# Fitting a minibinder to the sheet and loops of dihydrodipicolinate reductase

A protein surface that mixes aromatic, aliphatic and charged side chains poses a chemical problem: covering its nonpolar groups pays, but stripping water from the charges beside them costs. This site on dihydrodipicolinate reductase from Paracoccaceae is such a surface, built from strands and loops. We approach it with an 81-residue minibinder.

Target sequence: MRLAAILTALLSGPALAERITSRDAFLSLVDQRRLTTIGVTLVVTPDGRIGGSAFGSDVRGDWTWDSGWFCRTLAWGSRSWPRNCQLVVRDGDQLRFTSDKGAGDSATLRIR

Starting binder sequence: MSFKEYKKLIKKLNEKGENPFDDPEFYYLGLKKVAKDKNIKAEFEIEYYEKYDEKSGKMKKRFKFRVKKKGEEINYEKEIN

Backbone model:
Amino acid sequence: MRLAAILTALLSGPALAERITSRDAFLSLVDQRRLTTIGVTLVVTPDGRIGGSAFGSDVRGDWTWDSGWFCRTLAWGSRSWPRNCQLVVRDGDQLRFTSDKGAGDSATLRIR
Amino acid sequence: MSFKEYKKLIKKLNEKGENPFDDPEFYYLGLKKVAKDKNIKAEFEIEYYEKYDEKSGKMKKRFKFRVKKKGEEINYEKEIN
Repeated sequence: MRLAAILTALLSGPALAERITSRDAFLSLVDQRRLTTIGVTLVVTPDGRIGGSAFGSDVRGDWTWDSGWFCRTLAWGSRSWPRNCQLVVRDGDQLRFTSDKGAGDSATLRIR
Repeated sequence: MSFKEYKKLIKKLNEKGENPFDDPEFYYLGLKKVAKDKNIKAEFEIEYYEKYDEKSGKMKKRFKFRVKKKGEEINYEKEIN
């Protein structure tokens, strides 16, 4: 019992970050939830759309899961960001998205 | 630094912003809009510095931004990297 309890706690803890490699794994985390950071709320839906708001203005986009990458567009007000494929890493209730298949800039959003 | 100075630095460094949620410009524009919508006078400041990262053993570029609300000293910091 002591050894089993210790192993269970270690395995169930959010101690290790994990790369998300499949569409189904990604959706199991984000479907019907909100991805948030300061001033930003996003919703990623199974139909390939991104919705939400940032600082009172709409955020919109589309996405696909492509060979292990989260590939998306974004638009906010008059600004837009072209399709970019993201490395996705989960750390507990946080998802880190790194542009250019992991070579670019990172942003972390909390799963709420 | 001011937002104008920040844009000059980014242009000089040839940085490309493909991730809005880690971009000081995105937060500046968002917070400026909120301040305008609420009729609040706010000051916006970006700090650029380099920090030794013990984990990687390398110097890394860091940006912080602060929003100071006139009449109240409110420091809102987000380290973006």

All structures and outcomes here are computed, and none has been checked by experiment.

At the start, the binder's second helix presents F26, Y27, L31 and V34 to target F55, while binder E25 and L29 face target R79. The preceding binder loop, including positions 18 to 22, lies across the target's strands. Each change is made to the working design, meaning the best one so far.

## The second helix and the loop before it

The first design changes G to F at position 30, in the second helix, and is predicted to weaken binding. The glycine only grazes target F55 and W76. The new ring rests against F55, but the binder adopts a different pose, suggesting that the original arrangement has little room for a large side chain here.

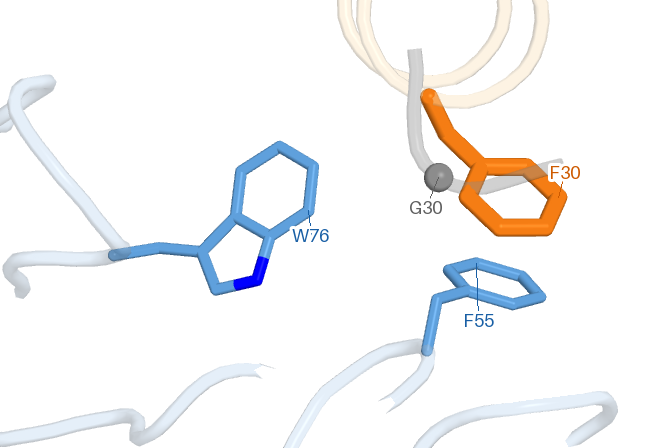
G to F at position 30, with the old residue in gray, the new one in orange, and target F55 and W76 in blue. Only one of the repeated predictions is pictured each time, with dashes for its possible hydrogen bonds; the discussion ignores those that don't recur across predictions.

With N to T at position 19 and L to K at position 31, predicted affinity falls sharply. In the binder loop, N19 donates a hydrogen bond to the backbone of target F97, while helical L31 leans on target F55. The variant cannot be placed reliably on the target, and either change could be responsible.

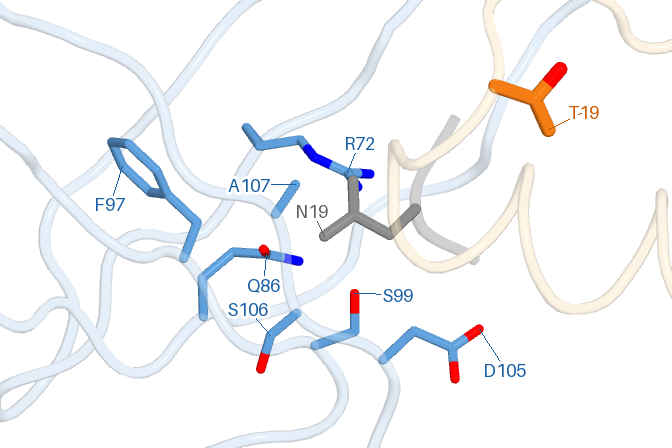
N to T at position 19, laid onto the earlier pose near target residues including R72, F97 and A107.

Combining F to L at position 26 with L to M at position 31 is expected to reduce affinity greatly. Binder F26 normally nestles among target V40, A54, F55 and W76, and no dependable pose emerges for the variant. Both replacements are nonpolar, so size or shape probably matters at one or both positions.

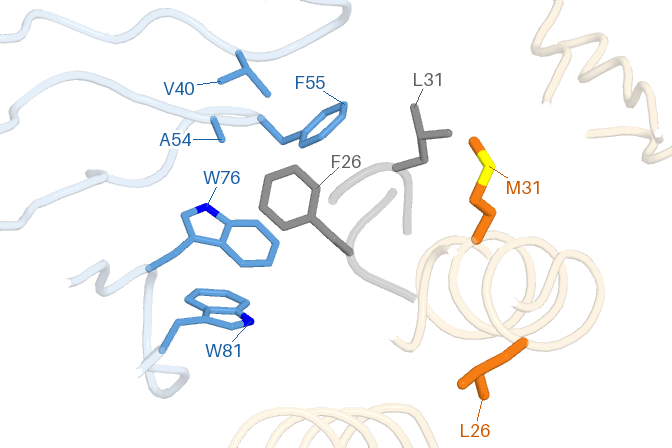
F to L at position 26 and L to M at position 31, overlaid on the earlier pose with target V40, A54, F55, W76 and W81.

On its own, L to D at position 31 is strongly disfavored by the calculation. A short, negative side chain replaces the hydrocarbon that touches target F55, and the binder's placement becomes uncertain. A carboxylate is presumably costly to dehydrate against an aromatic ring.

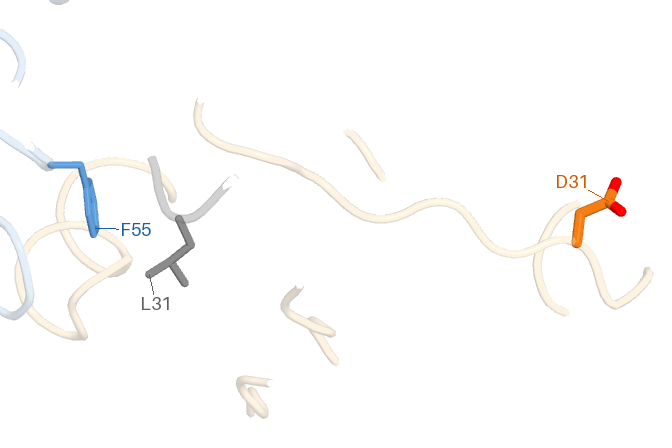
L to D at position 31, superimposed on the earlier pose beside target F55.

The next design pairs L to F at position 29 with G to R at position 30, and the modelled interaction gets weaker. Binder F29 meets target W76 and R79, as the leucine does, while the new arginine merely brushes target F55. The pose again differs, which fits the idea that bulk at position 30 is awkward, although the phenylalanine may contribute.

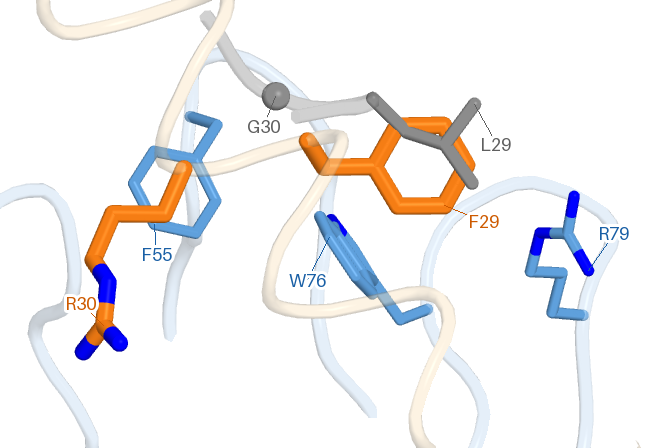
L to F at position 29 and G to R at position 30, with target F55, W76 and R79.

Changing D to N at position 22, in the loop, leaves predicted affinity about the same. Acid and amide are similar in shape, and both lie against target S106 and A107. The charge seems to matter little in this pose, and the working design keeps its aspartate.

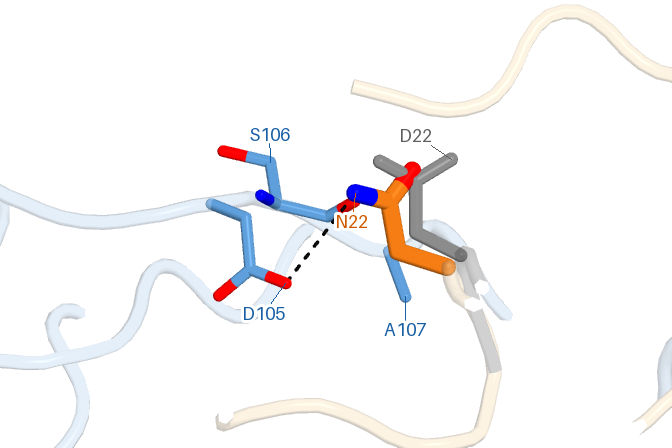
D to N at position 22, with target D105, S106 and A107.

Together, F to K at position 26 and V to Q at position 34 are predicted to weaken binding severely. Both original helix residues help cover target F55, and the variant has no trustworthy pose. Putting polar groups on a nonpolar patch is a likely cause, but the two effects cannot be separated.

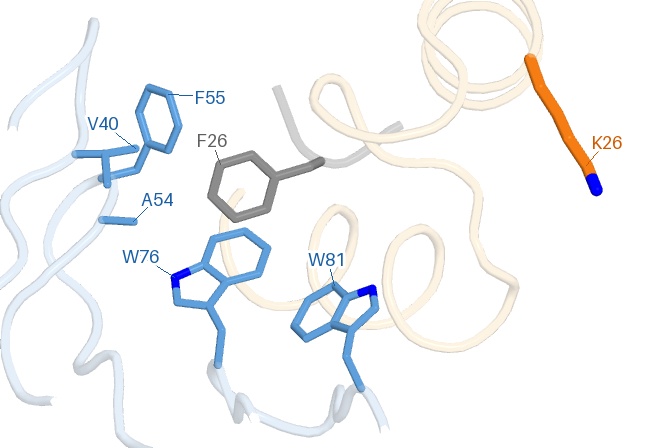
F to K at position 26, laid onto the earlier pose among target V40, A54, F55, W76 and W81.

After L to R at position 31, predicted affinity drops steeply, and the binder again has no well-defined placement. Since aspartate does the same, the trouble is probably the loss of a nonpolar partner for target F55, whatever the sign of the charge. The starting sequence remains the working design.

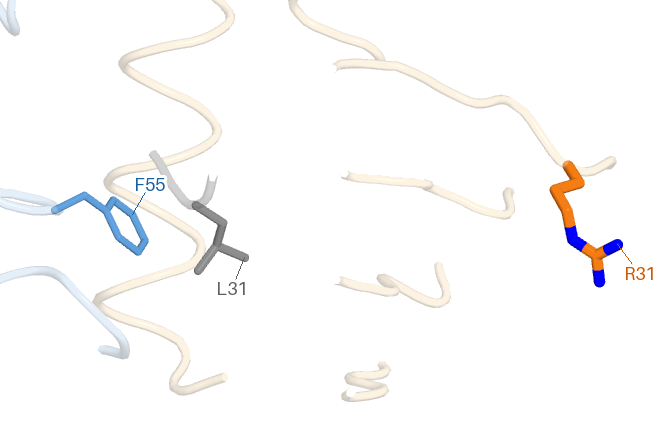
L to R at position 31, overlaid on the earlier pose next to target F55.

A design with Y to L at position 27 and L to D at position 29 is expected to enhance affinity greatly. Binder L27 keeps the tyrosine's contact with target F55. Binder D29 still touches target W76 and now forms a salt bridge with target R79, whose positive charge leucine cannot complement.

The pose also shifts. Binder L13, in the first helix, reaches target I38 and F55, and binder E18 meets target T37. Meanwhile, binder E18 and N19 give up their hydrogen bonds to target R72 and F97, and binder P20 leaves target L74. The salt bridge is a plausible contributor, but this design isolates neither change. Both are carried forward.

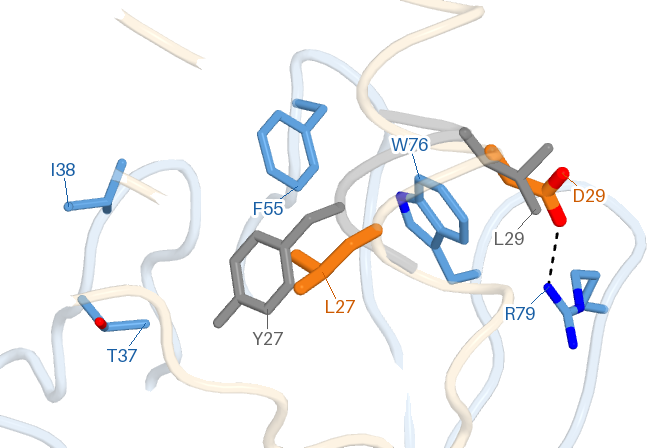
Y to L at position 27 and L to D at position 29, with target T37, I38, F55, W76 and R79.

On this background, N to S at position 19 is predicted to strengthen binding. The asparagine now only skims target A107, and the smaller serine lightly touches target D105 and S106, so the benefit is probably indirect. The loop resettles: binder E18 hydrogen-bonds to target T108, and binder D22 to the backbone of target D105. These gains apparently outweigh losses that include the contact of binder L13 with target F55 and a backbone hydrogen bond from binder P20 to target R72. S19 joins the working design.

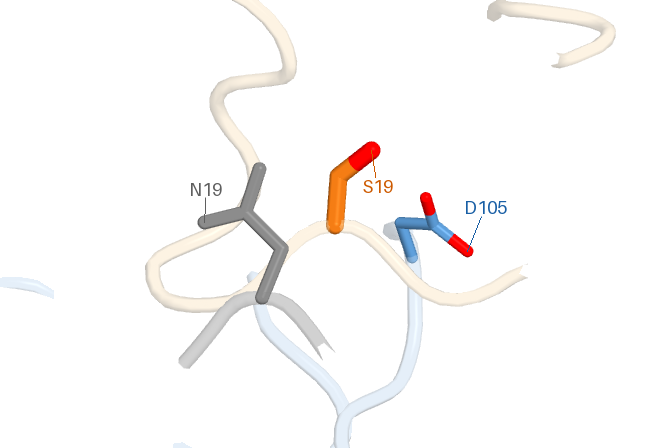
N to S at position 19, beside target D105.

## The helices facing target I38 and R79

With L to M at position 9, in the first helix, and D to L at position 29, the modelled interaction gets weaker. Methionine makes fuller contact with target I38 than the original leucine does. At position 29, leucine stays against target W76 and R79 but cannot form the salt bridge, which may explain the decline.

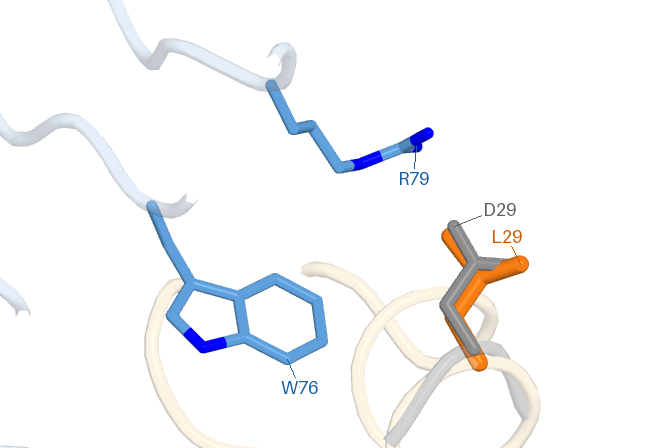
D to L at position 29, with target W76 and R79.

Pairing D to L at position 29 with K to N at position 38 is heavily disfavored by the calculation. The bridge to target R79 disappears again, while neither residue at binder position 38, further along the second helix, makes lasting contact with the target. Around target D105, binder K61 gains a backbone hydrogen bond, but binder D22 loses its hydrogen bond and binder K78 its salt bridge.

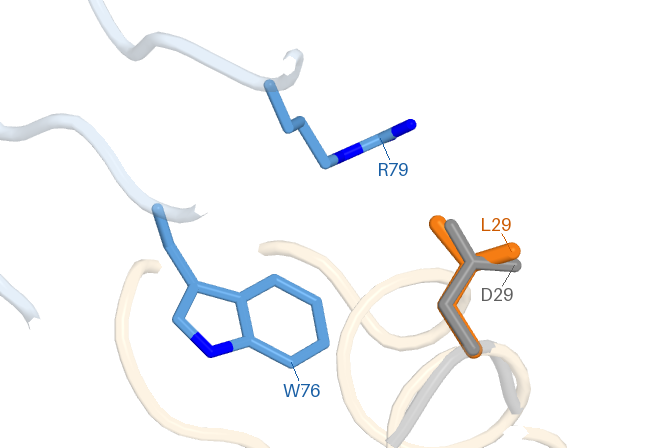
Target W76 and R79 around the change of D to L at position 29.

Changing L to I at position 13 makes little difference to predicted affinity, and leucine stays. Both isomers sit against target I38, so either seems able to supply the nonpolar contact. Binder D22 separates from target D105 and binder E25 loses its salt bridge to target R79, with no evident net cost.

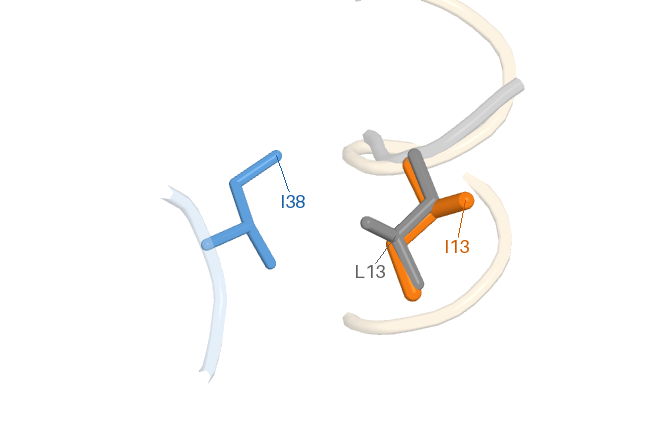
L to I at position 13, next to target I38.

Made alone, D to L at position 29 is expected to reduce affinity. Contact with target W76 and R79 persists, but the salt bridge there goes, as does the one between binder K78 and target D105. This isolates the value of D29, most likely as a charge partner. By comparison with the paired designs, methionine at binder position 9 seems to add little, whereas asparagine at position 38 seems to carry a further cost that no direct contact explains.

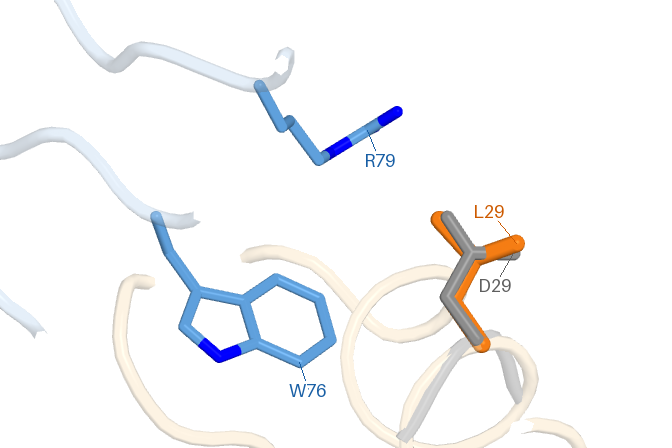
D to L at position 29, shown against target W76 and R79.

## The first helix at the edge of the site

When K to E at position 12 accompanies L to I at position 13, predicted affinity falls a long way. Lysine and glutamate alike scarcely reach target I38, while the isoleucine touches target I38 and F55. The binder loop rearranges: P20 regains its backbone hydrogen bond to target R72, but E18 and D22 lose their hydrogen bonds to target T108 and D105.

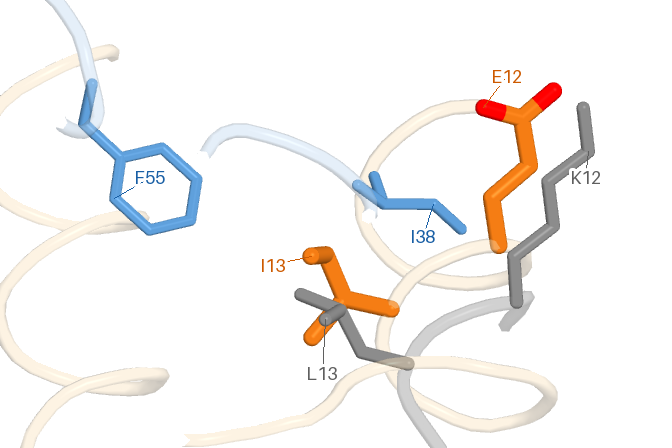
K to E at position 12 and L to I at position 13, with target I38 and F55.

By itself, K to E at position 12 is predicted to weaken binding greatly, so it suffices to account for the previous result. Its contact with target I38 remains marginal, yet the same loop hydrogen bonds to target T108 and D105 vanish. Reversing the charge may alter how the helix and loop sit together, though the local contacts do not reveal a mechanism.

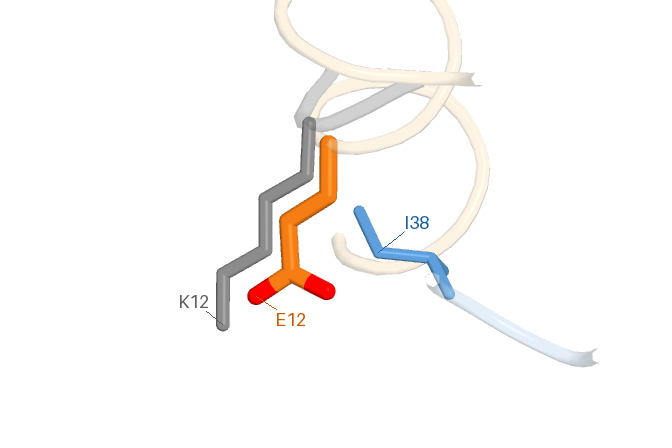
K to E at position 12, near target I38.

With L to Q at position 9, the modelled interaction gets much weaker. Glutamine presses against target I38, which leucine only approaches. Other contacts appear, including binder F21 with target V40, while binder D22 loses its packing against target S99 and its hydrogen bond to target D105. Methionine also reaches I38 with no apparent penalty, so the polar amide is a likelier cause than the added length.

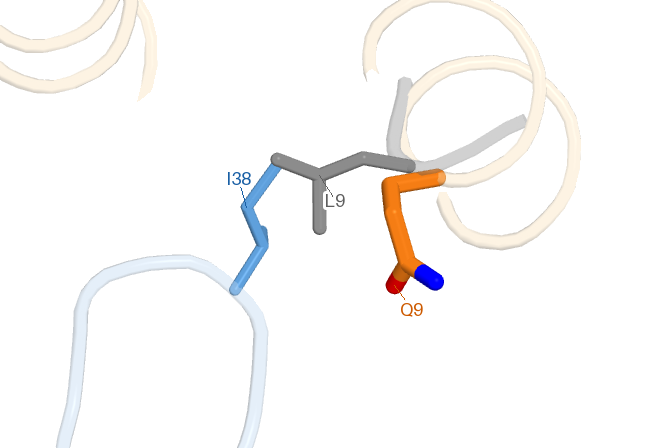
L to Q at position 9 beside target I38, with the old binder laid onto the new pose.

## The whole interface

The best design overall carries N to S at position 19, Y to L at position 27 and L to D at position 29. Its interface is modelled with confidence, and its predicted binding is far stronger than that of the starting design.

Final binder sequence: MSFKEYKKLIKKLNEKGESPFDDPEFLYDGLKKVAKDKNIKAEFEIEYYEKYDEKSGKMKKRFKFRVKKKGEEINYEKEIN

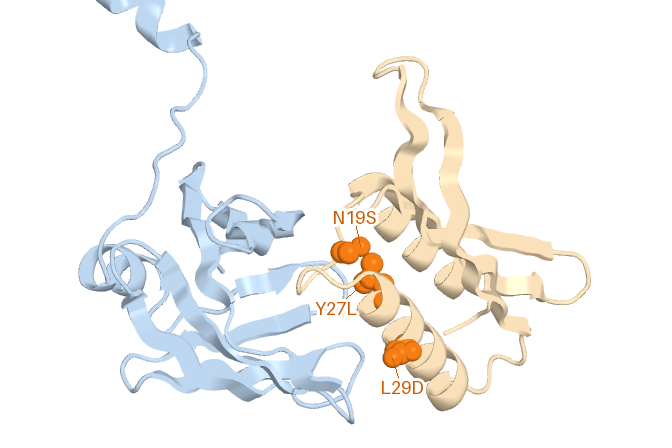
The final complex, with the target in pale blue, the binder in pale orange and the side chains that differ from the start as orange spheres.

The predictions favor a nonpolar center. Binder F26 sits among target V40, A54, F55, W76 and W81, with binder L27 and V34 against target F55 and binder F21 against target L74 and W81. None of these binder positions is changed alone, so their individual roles are inferred. Binder L13 covers target I38, and isoleucine serves about equally well.

Around that center, the calculation favors matched polar groups. The clearest case is aspartate at binder position 29, which joins D23 and E25 in pairing with target R79. A small serine at position 19 is also favored, and accompanies hydrogen bonds from the loop to target D105 and T108.

The predictions argue against bulk at binder position 30 and either charge at position 31, at least in the starting pose. They also favor keeping a nonpolar side chain at position 9, lysine over glutamate at position 12, and probably lysine at position 38, even though these binder residues make little or no contact with the target.